Scientist: The target is an MmcQ/YjbR family DNA-binding protein from bacteria.

Target sequence: MDKQQLLDYCLMKPGSEQDYQSDWQADRVRVAEKMFALIGEAYGRPVISLKCGIELAEQLRDRHAEIIPGYYLNKAHWNSVYLDGALPDSQFYQLIDISYQLVVAGLSKKKRQELGI

Starting minibinder: GDEEEEAIDQASYAIAAAGRGVDDVTDAELDATLTSVSNVPPSKLRSLRRRLRRVLRDQEEIEAQQ

Here is the predicted structure of the unmutated complex.
């Protein structure tokens, strides 16, 4: 999976903003100042870290060696997915959709209206 | 709440990226990191530090089992 393709897909989400965090050596993608994607490294390999519901997160880790508990993130809510594994591109896009929708669902009605979402 | 979880997640990742282990990082470093990634009030820092150390320790325990 290509990092720029993942960033491009994230940035198509309404209200999404990206910045590079040099101290973290990672790209942070947020909506309403809340992270829904973090692209960096874990164990020397490129990963995208994404929010996921607790049960689905555990199922994904059980089914896919490429999906590990969120690297230095809350393990109940985050998975990290290796970019250099065998996971299909379409599954990365689905996981991004899930993460974005979880974060948006947690926003107040006022905040969603301000962002047009 | 959500803002506190966000601060802890970002601070945990930042501490790890700096190469600091949970037993080596000082309270002052944790406070500085928490305030750099969020707008947490000073009154919350003690509780957030404690939660942040727990996240860091949990990650190190996972790595010790690998």

All structures and binding outcomes here are computed predictions, untested by experiment.

The first step mutates Glu3 to Pro and Asp9 to Ser in the binder's first helix. Glu3 grazes target Lys34, while Asp9 rests against target Leu73 and hydrogen-bonds to Trp78 and the Asn74 backbone. What happens?

Colleague: The variant ranks far worse than the start. It cannot be placed reliably on the target, so contacts offer no explanation. Proline may disturb the helix, or serine may fall short of Asp9's partners.

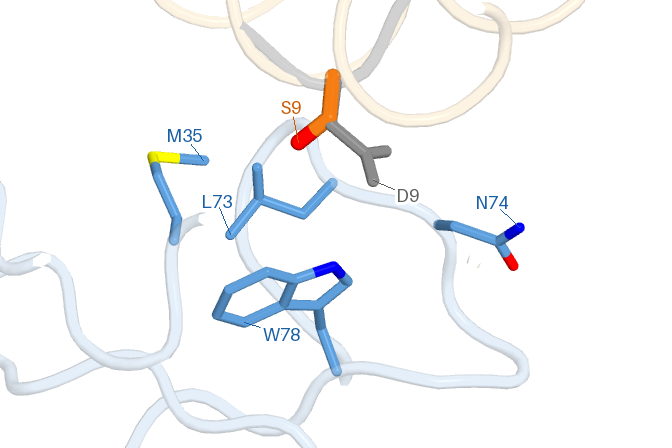
Asp9 to Ser, overlaid on the starting pose near target Leu73, Asn74 and Trp78, with the old side chain gray, the new one orange and target residues blue. Dashes in these pictures mark polar contacts in a single prediction; only those that persist from model to model count as bonds in the text.

Scientist: Back on the starting design, what about Glu6 to Asp? This first-helix glutamate lies against target Lys34 and Met35 and hydrogen-bonds to the Met35 backbone.

Colleague: That ranks better and becomes the best design so far. Asp6 keeps the backbone bond and the Lys34 contact, while binder Glu3 gains a salt bridge to Lys34 and binder Asp2 meets target Gly106. The shorter acid may seat this end of the helix more snugly, although Asp9 loses Leu73 and Asn74.

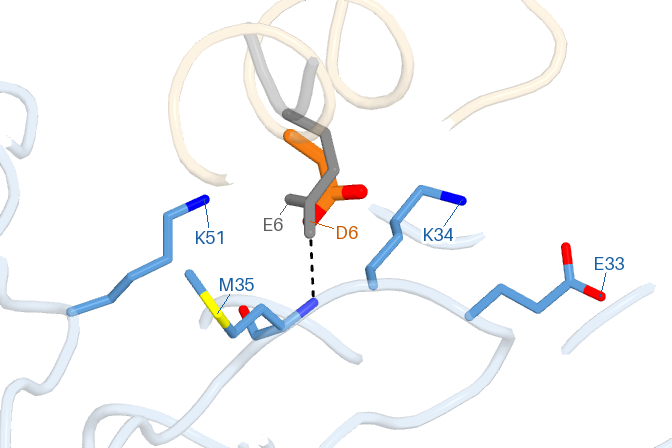
Glu6 to Asp, beside target Lys34 and Met35.

Scientist: With Asp6 carried forward, the next mutation is Val55 to Phe in the third helix, where valine touches target Leu73.

Colleague: Predicted binding is weaker, so valine stays. The ring reaches target Tyr72, Leu73 and Asn74, but binder Gln59 loses its hydrogen bond to target Tyr43. The extra bulk may nudge neighboring residues out of place.

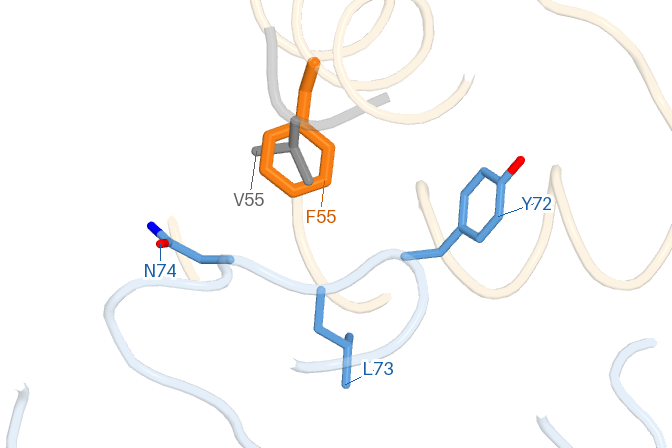
Val55 to Phe, with target Tyr72, Leu73 and Asn74.

Scientist: How does Asp2 to Ala fare? It sits at the start of the first helix, against target Gly106.

Colleague: It scores above the best design so far and is kept alongside Asp6. Alanine still touches Gly106, and binder Val55 picks up target Asn74. These small changes don't clearly explain the gain, though shedding a charge from a very acidic stretch of helix might help.

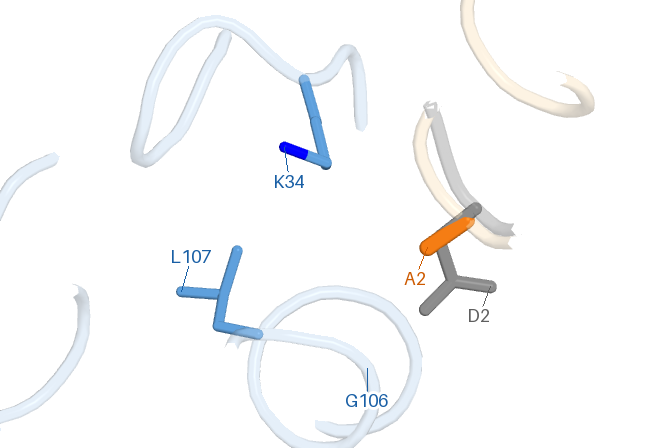
Asp2 to Ala, near target Lys34, Gly106 and Leu107.

Scientist: Next come Asp9 to Thr and Ala16 to Leu, both in the first helix. Asp9 now touches and hydrogen-bonds to target Trp78, and Ala16 lies against target Tyr72.

Colleague: The pair ranks far worse and is dropped. Thr9 touches Trp78 without the hydrogen bond. Leu16 still meets Tyr72, but binder Ser12 loses its bond to that residue's backbone, and binder Glu5 its salt bridge to target Lys51. Either lost polar contacts or crowding by leucine could be responsible.

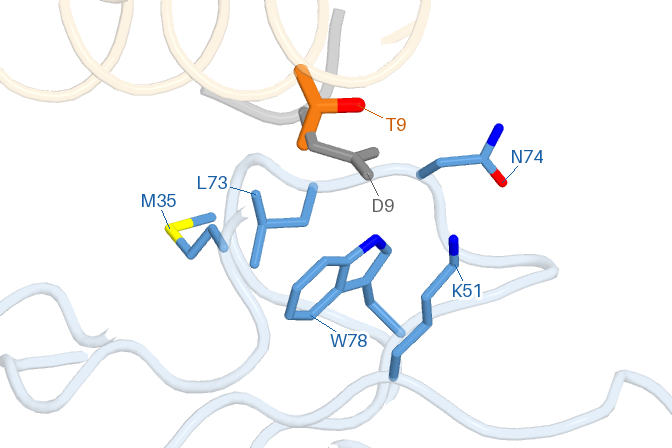
Asp9 to Thr, with target Lys51, Leu73 and Trp78.

Scientist: What about Gln10 to Thr with Ala17 to Tyr? Both first-helix residues touch target Trp24, and Gln10 also contacts Met35 and hydrogen-bonds to Arg28.

Colleague: Together they score far below the best design so far. Thr10 retains only Trp24. Tyr17 spreads over target Asp23, Trp24 and Gln25, hydrogen-bonding to Gln25. Losing Arg28 may outweigh those additions, but the effects of the two mutations can't be separated.

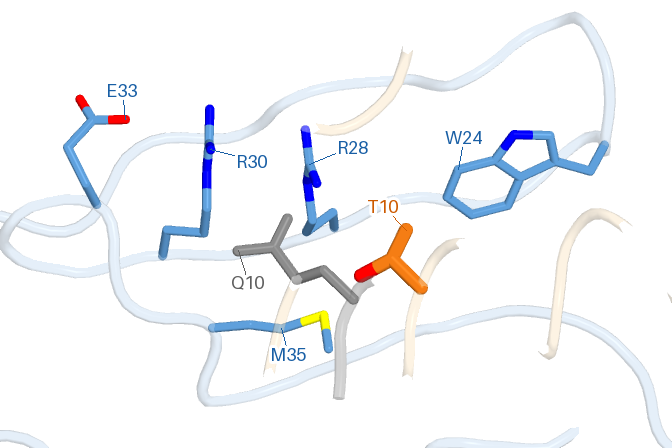
Gln10 to Thr, near target Trp24, Arg28 and Met35.

Scientist: In the third helix, Gln59 nestles against target Tyr71, Tyr72 and Lys75, with hydrogen bonds to Tyr43, Lys75 and the Tyr72 backbone. What does Gln59 to Glu do?

Colleague: It ranks worse, so glutamine remains. Glutamate only skims the target from Tyr72 to Lys75, and the hydrogen bonds disappear. Despite the nearby lysine, this site seems to prefer a neutral group that can donate a hydrogen bond as well as accept one.

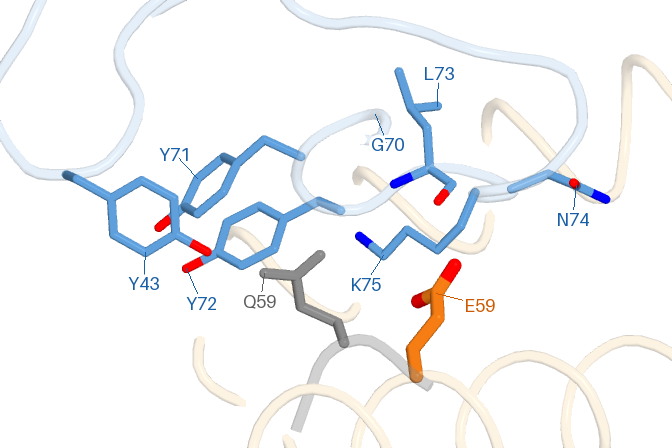
Gln59 to Glu, among target Tyr43, Tyr71, Tyr72 and Lys75.

Scientist: And Leu56 to Tyr, on the same helix? The leucine leans on target Tyr72.

Colleague: Predicted binding is much weaker. Tyr56 still contacts Tyr72, while binder Glu5 loses target Lys51 and binder Val55 loses target Asn74. A larger, more polar ring may fit poorly here, but the contacts don't account for so large a drop.

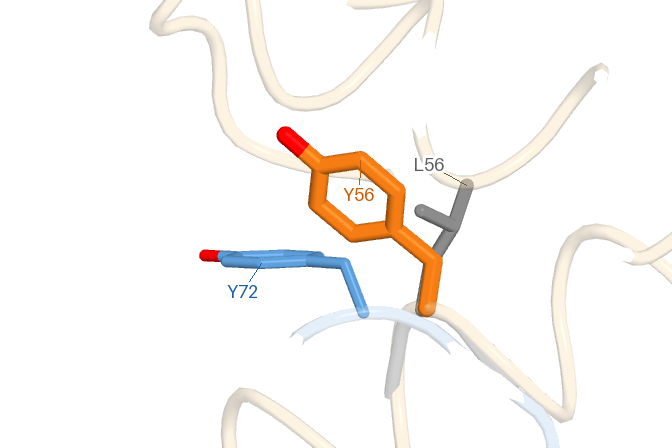
Leu56 to Tyr, beside target Tyr72.

Scientist: The next step is Gln10 to Trp alone, replacing the side chain that bonds to target Arg28 and touches Trp24 and Met35.

Colleague: This one ranks far worse. Tryptophan covers target Gln21, Trp24, Ala26, Arg28 and Leu38, yet makes no hydrogen bond to Arg28. Binder Glu3 also loses its salt bridge and ends up near the like charge of target Glu33. Broader contact apparently cannot make up for disrupted polar pairings.

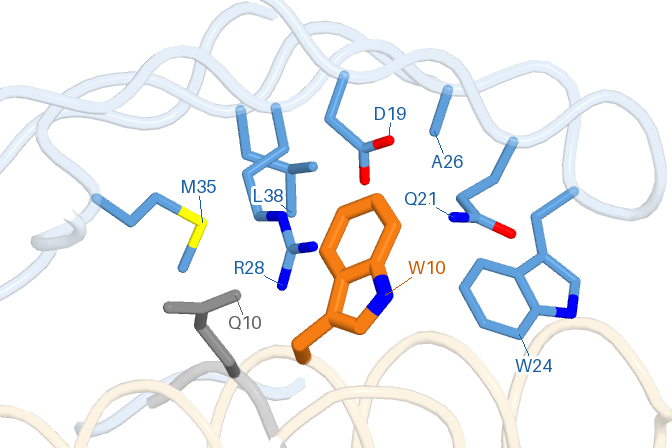
Gln10 to Trp, with target Gln21, Trp24, Arg28 and Leu38.

Scientist: Suppose Glu3 to Met comes with Gln10 to Met. Glu3 forms the salt bridge to target Lys34, and Gln10 the hydrogen bond to Arg28.

Colleague: That variant scores far below the best design so far. Met3 just brushes target Glu33. Met10 fits against Trp24, Arg28 and Met35, but lacks glutamine's amide. Either mutation could be costly, though all three replacements of Gln10 lose the Arg28 bond, which suggests that it matters.

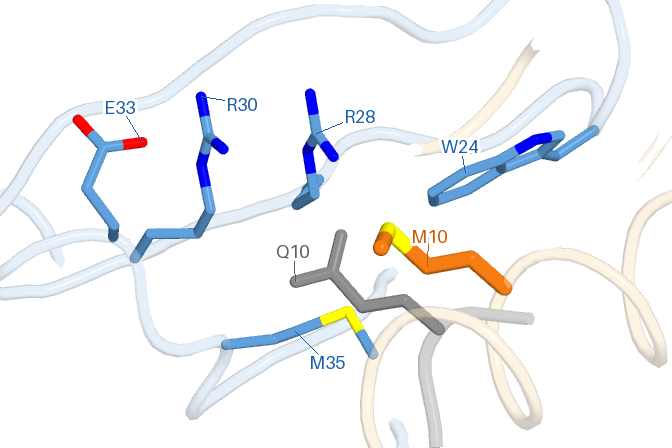
Gln10 to Met, beside target Trp24, Arg28 and Met35.

Scientist: Glu60, in the third helix, has no lasting contact with the target. What comes of Glu60 to Phe?

Colleague: The design ranks worse. Phenylalanine finds no steady partner either, and binder Val55 and Leu56 lose their hold on the target's Tyr72 to Asn74 stretch. The effect is probably indirect, perhaps a shift in how the helix sits.

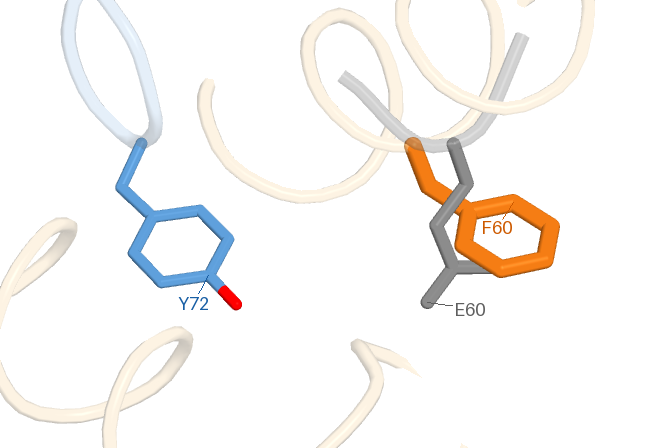
Glu60 to Phe, shown with target Tyr72.

Scientist: How about Val55 to Arg? In the best design so far, that valine touches target Leu73 and Asn74.

Colleague: Binding is predicted to be weaker. Arginine keeps both neighbors, but binder Gln59 loses target Tyr71, and binder Glu5 trades its Lys51 salt bridge for a hydrogen bond to Asn74. Taken with phenylalanine, this suggests that position 55 suits a compact side chain.

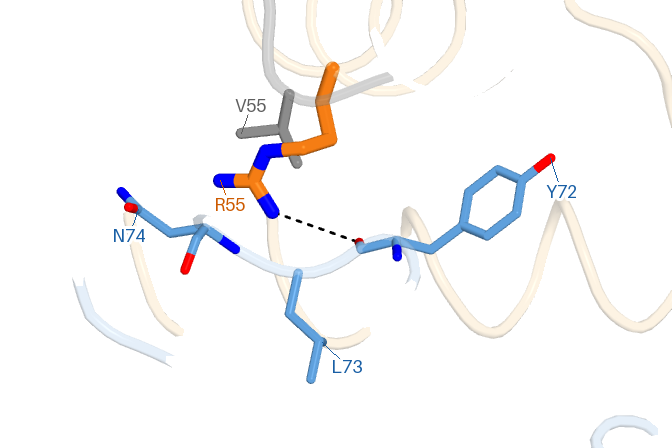
Val55 to Arg, near target Tyr72, Leu73 and Asn74.

Scientist: Now Asp9 to Gly by itself, at the position that touches and hydrogen-bonds to target Trp78.

Colleague: It scores far below the best design so far. Gly9 has only glancing contact with target Tyr72 and Leu73, the Trp78 bond is gone, and binder Glu3 and Asp6 pack less against Lys34. This single mutation points to the value of Asp9, although glycine may also loosen the helix.

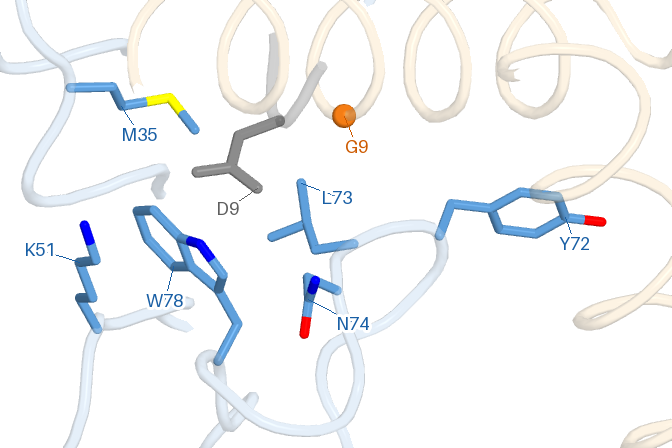
Asp9 to Gly, with target Tyr72, Leu73 and Trp78.

Scientist: What of Ala16 to Val with Gln66 to Ser? Ala16 sits against target Tyr72, while Gln66, at the binder's tail, hardly reaches target Tyr43.

Colleague: They rank far worse, and neither is kept. Val16 stays on Tyr72 and Ser66 has no stable contact, while binder Val55 and Leu56 lose their target partners. Both variants that enlarge Ala16 fare badly, hinting at limited room, but each carries another mutation.

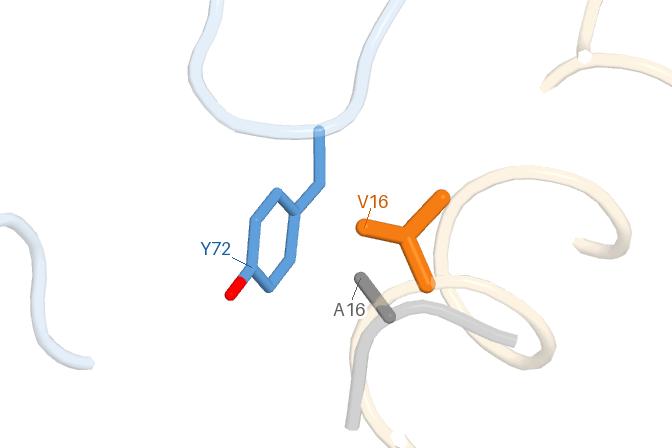
Ala16 to Val, beside target Tyr72.

Scientist: Then there is Glu60 to Lys, reversing the charge at that third-helix position with no steady target partner.

Colleague: Predicted binding is about the same, so Glu60 stays. Lysine doesn't engage the target either, and only binder Gln59's contact with target Tyr71 is lost. The sign of the charge seems unimportant here, and the comparison with phenylalanine suggests a preference for polar residues.

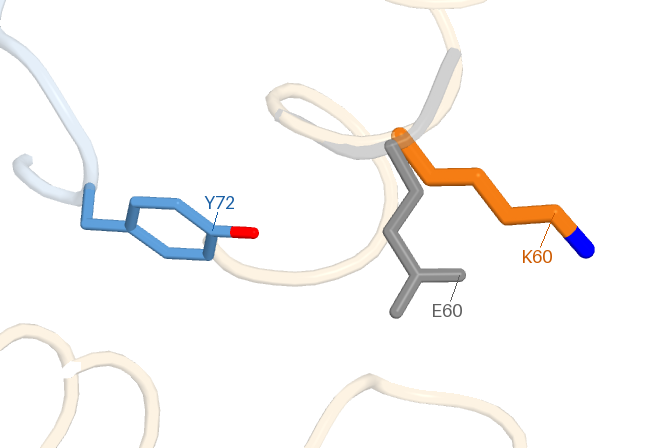
Glu60 to Lys, shown with target Tyr72.

Scientist: Another step combines Tyr13 to Val in the first helix with Ile62 to Tyr in the third. Tyr13 rests on target Trp24 and Leu38, and Ile62 on target Lys75.

Colleague: The combination ranks better and becomes the best design so far. Val13 keeps Trp24 and Leu38 and adds target Leu73, while Tyr62 keeps Lys75 and adds target Pro69. Binder Asp9 regains Leu73, though Glu5's salt bridge is lost. Valine may fit the hydrophobic patch more neatly, and aromatic rings often stack well on proline, but neither mutation can be credited alone.

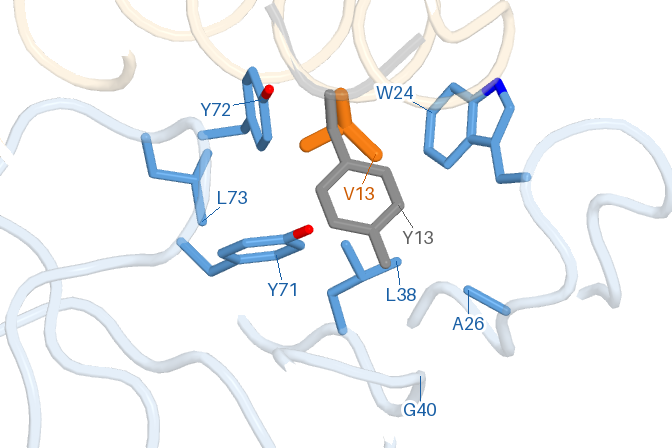
Tyr13 to Val, among target Trp24, Leu38 and Leu73.

Scientist: On that design, what does Gln59 to His do? Glutamine touches target Tyr71 and Tyr72 and hydrogen-bonds to Tyr43, Lys75 and the Tyr72 backbone.

Colleague: The two rank about level, and Gln59 is retained. Histidine loses the Tyr43 bond but preserves those to Lys75 and the Tyr72 backbone, still lying against Tyr71 and Tyr72. It can both donate and accept hydrogen bonds, which may explain why it is tolerated where glutamate is not.

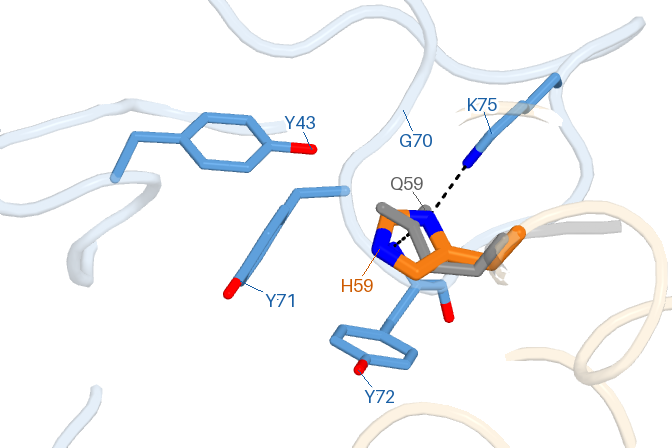
Gln59 to His, with target Tyr43, Tyr71, Tyr72 and Lys75.

Scientist: Which design is best overall?

Colleague: The one carrying Asp2 to Ala, Glu6 to Asp, Tyr13 to Val and Ile62 to Tyr. It ranks far better than the start, and its interface is predicted with confidence.

Final sequence: GAEEEDAIDQASVAIAAAGRGVDDVTDAELDATLTSVSNVPPSKLRSLRRRLRRVLRDQEEYEAQQ

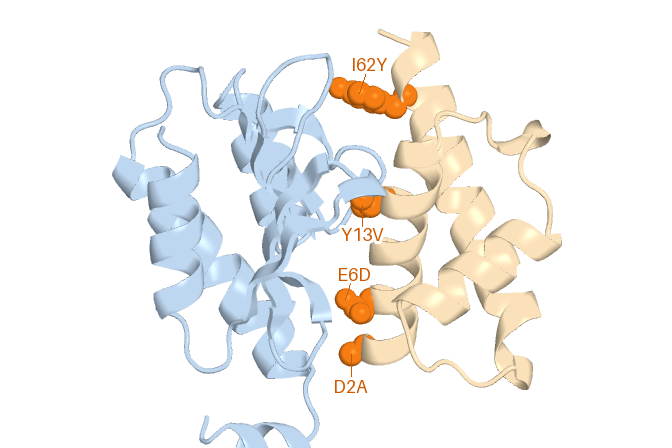
The final complex, with the target pale blue, the binder pale orange and side chains that differ from the start as orange spheres.

Scientist: So what does this target want from a binder?

Colleague: The predictions favor a first helix with well-matched polar side chains: Glu3 pairing with target Lys34, a short acid at position 6 bonding to the Met35 backbone, Asp9 to Trp78, Gln10 to Arg28 and Ser12 to the Tyr72 backbone. Alanine is preferred over aspartate at position 2. Farther along, small nonpolar residues meet the target's large ones, with Val13 against Trp24, Leu38 and Leu73, Ala14 and Ala17 against Trp24, and Ala16 against Tyr72.

On the third helix, they favor aliphatic Val55 and Leu56 against target Leu73 and Tyr72, and a side chain at 59 that both donates and accepts hydrogen bonds. Tyr62, favored together with Val13, covers target Pro69 and Lys75, while Glu63 bonds to target Tyr43. Position 60 takes either charge.

The predictions argue against giving up the hydrogen bonds at binder positions 9 and 10, adding bulk at 55, 56 and probably 16, or putting phenylalanine at 60. In these models, touching more of the target does not help when the existing polar contacts are disrupted to make room.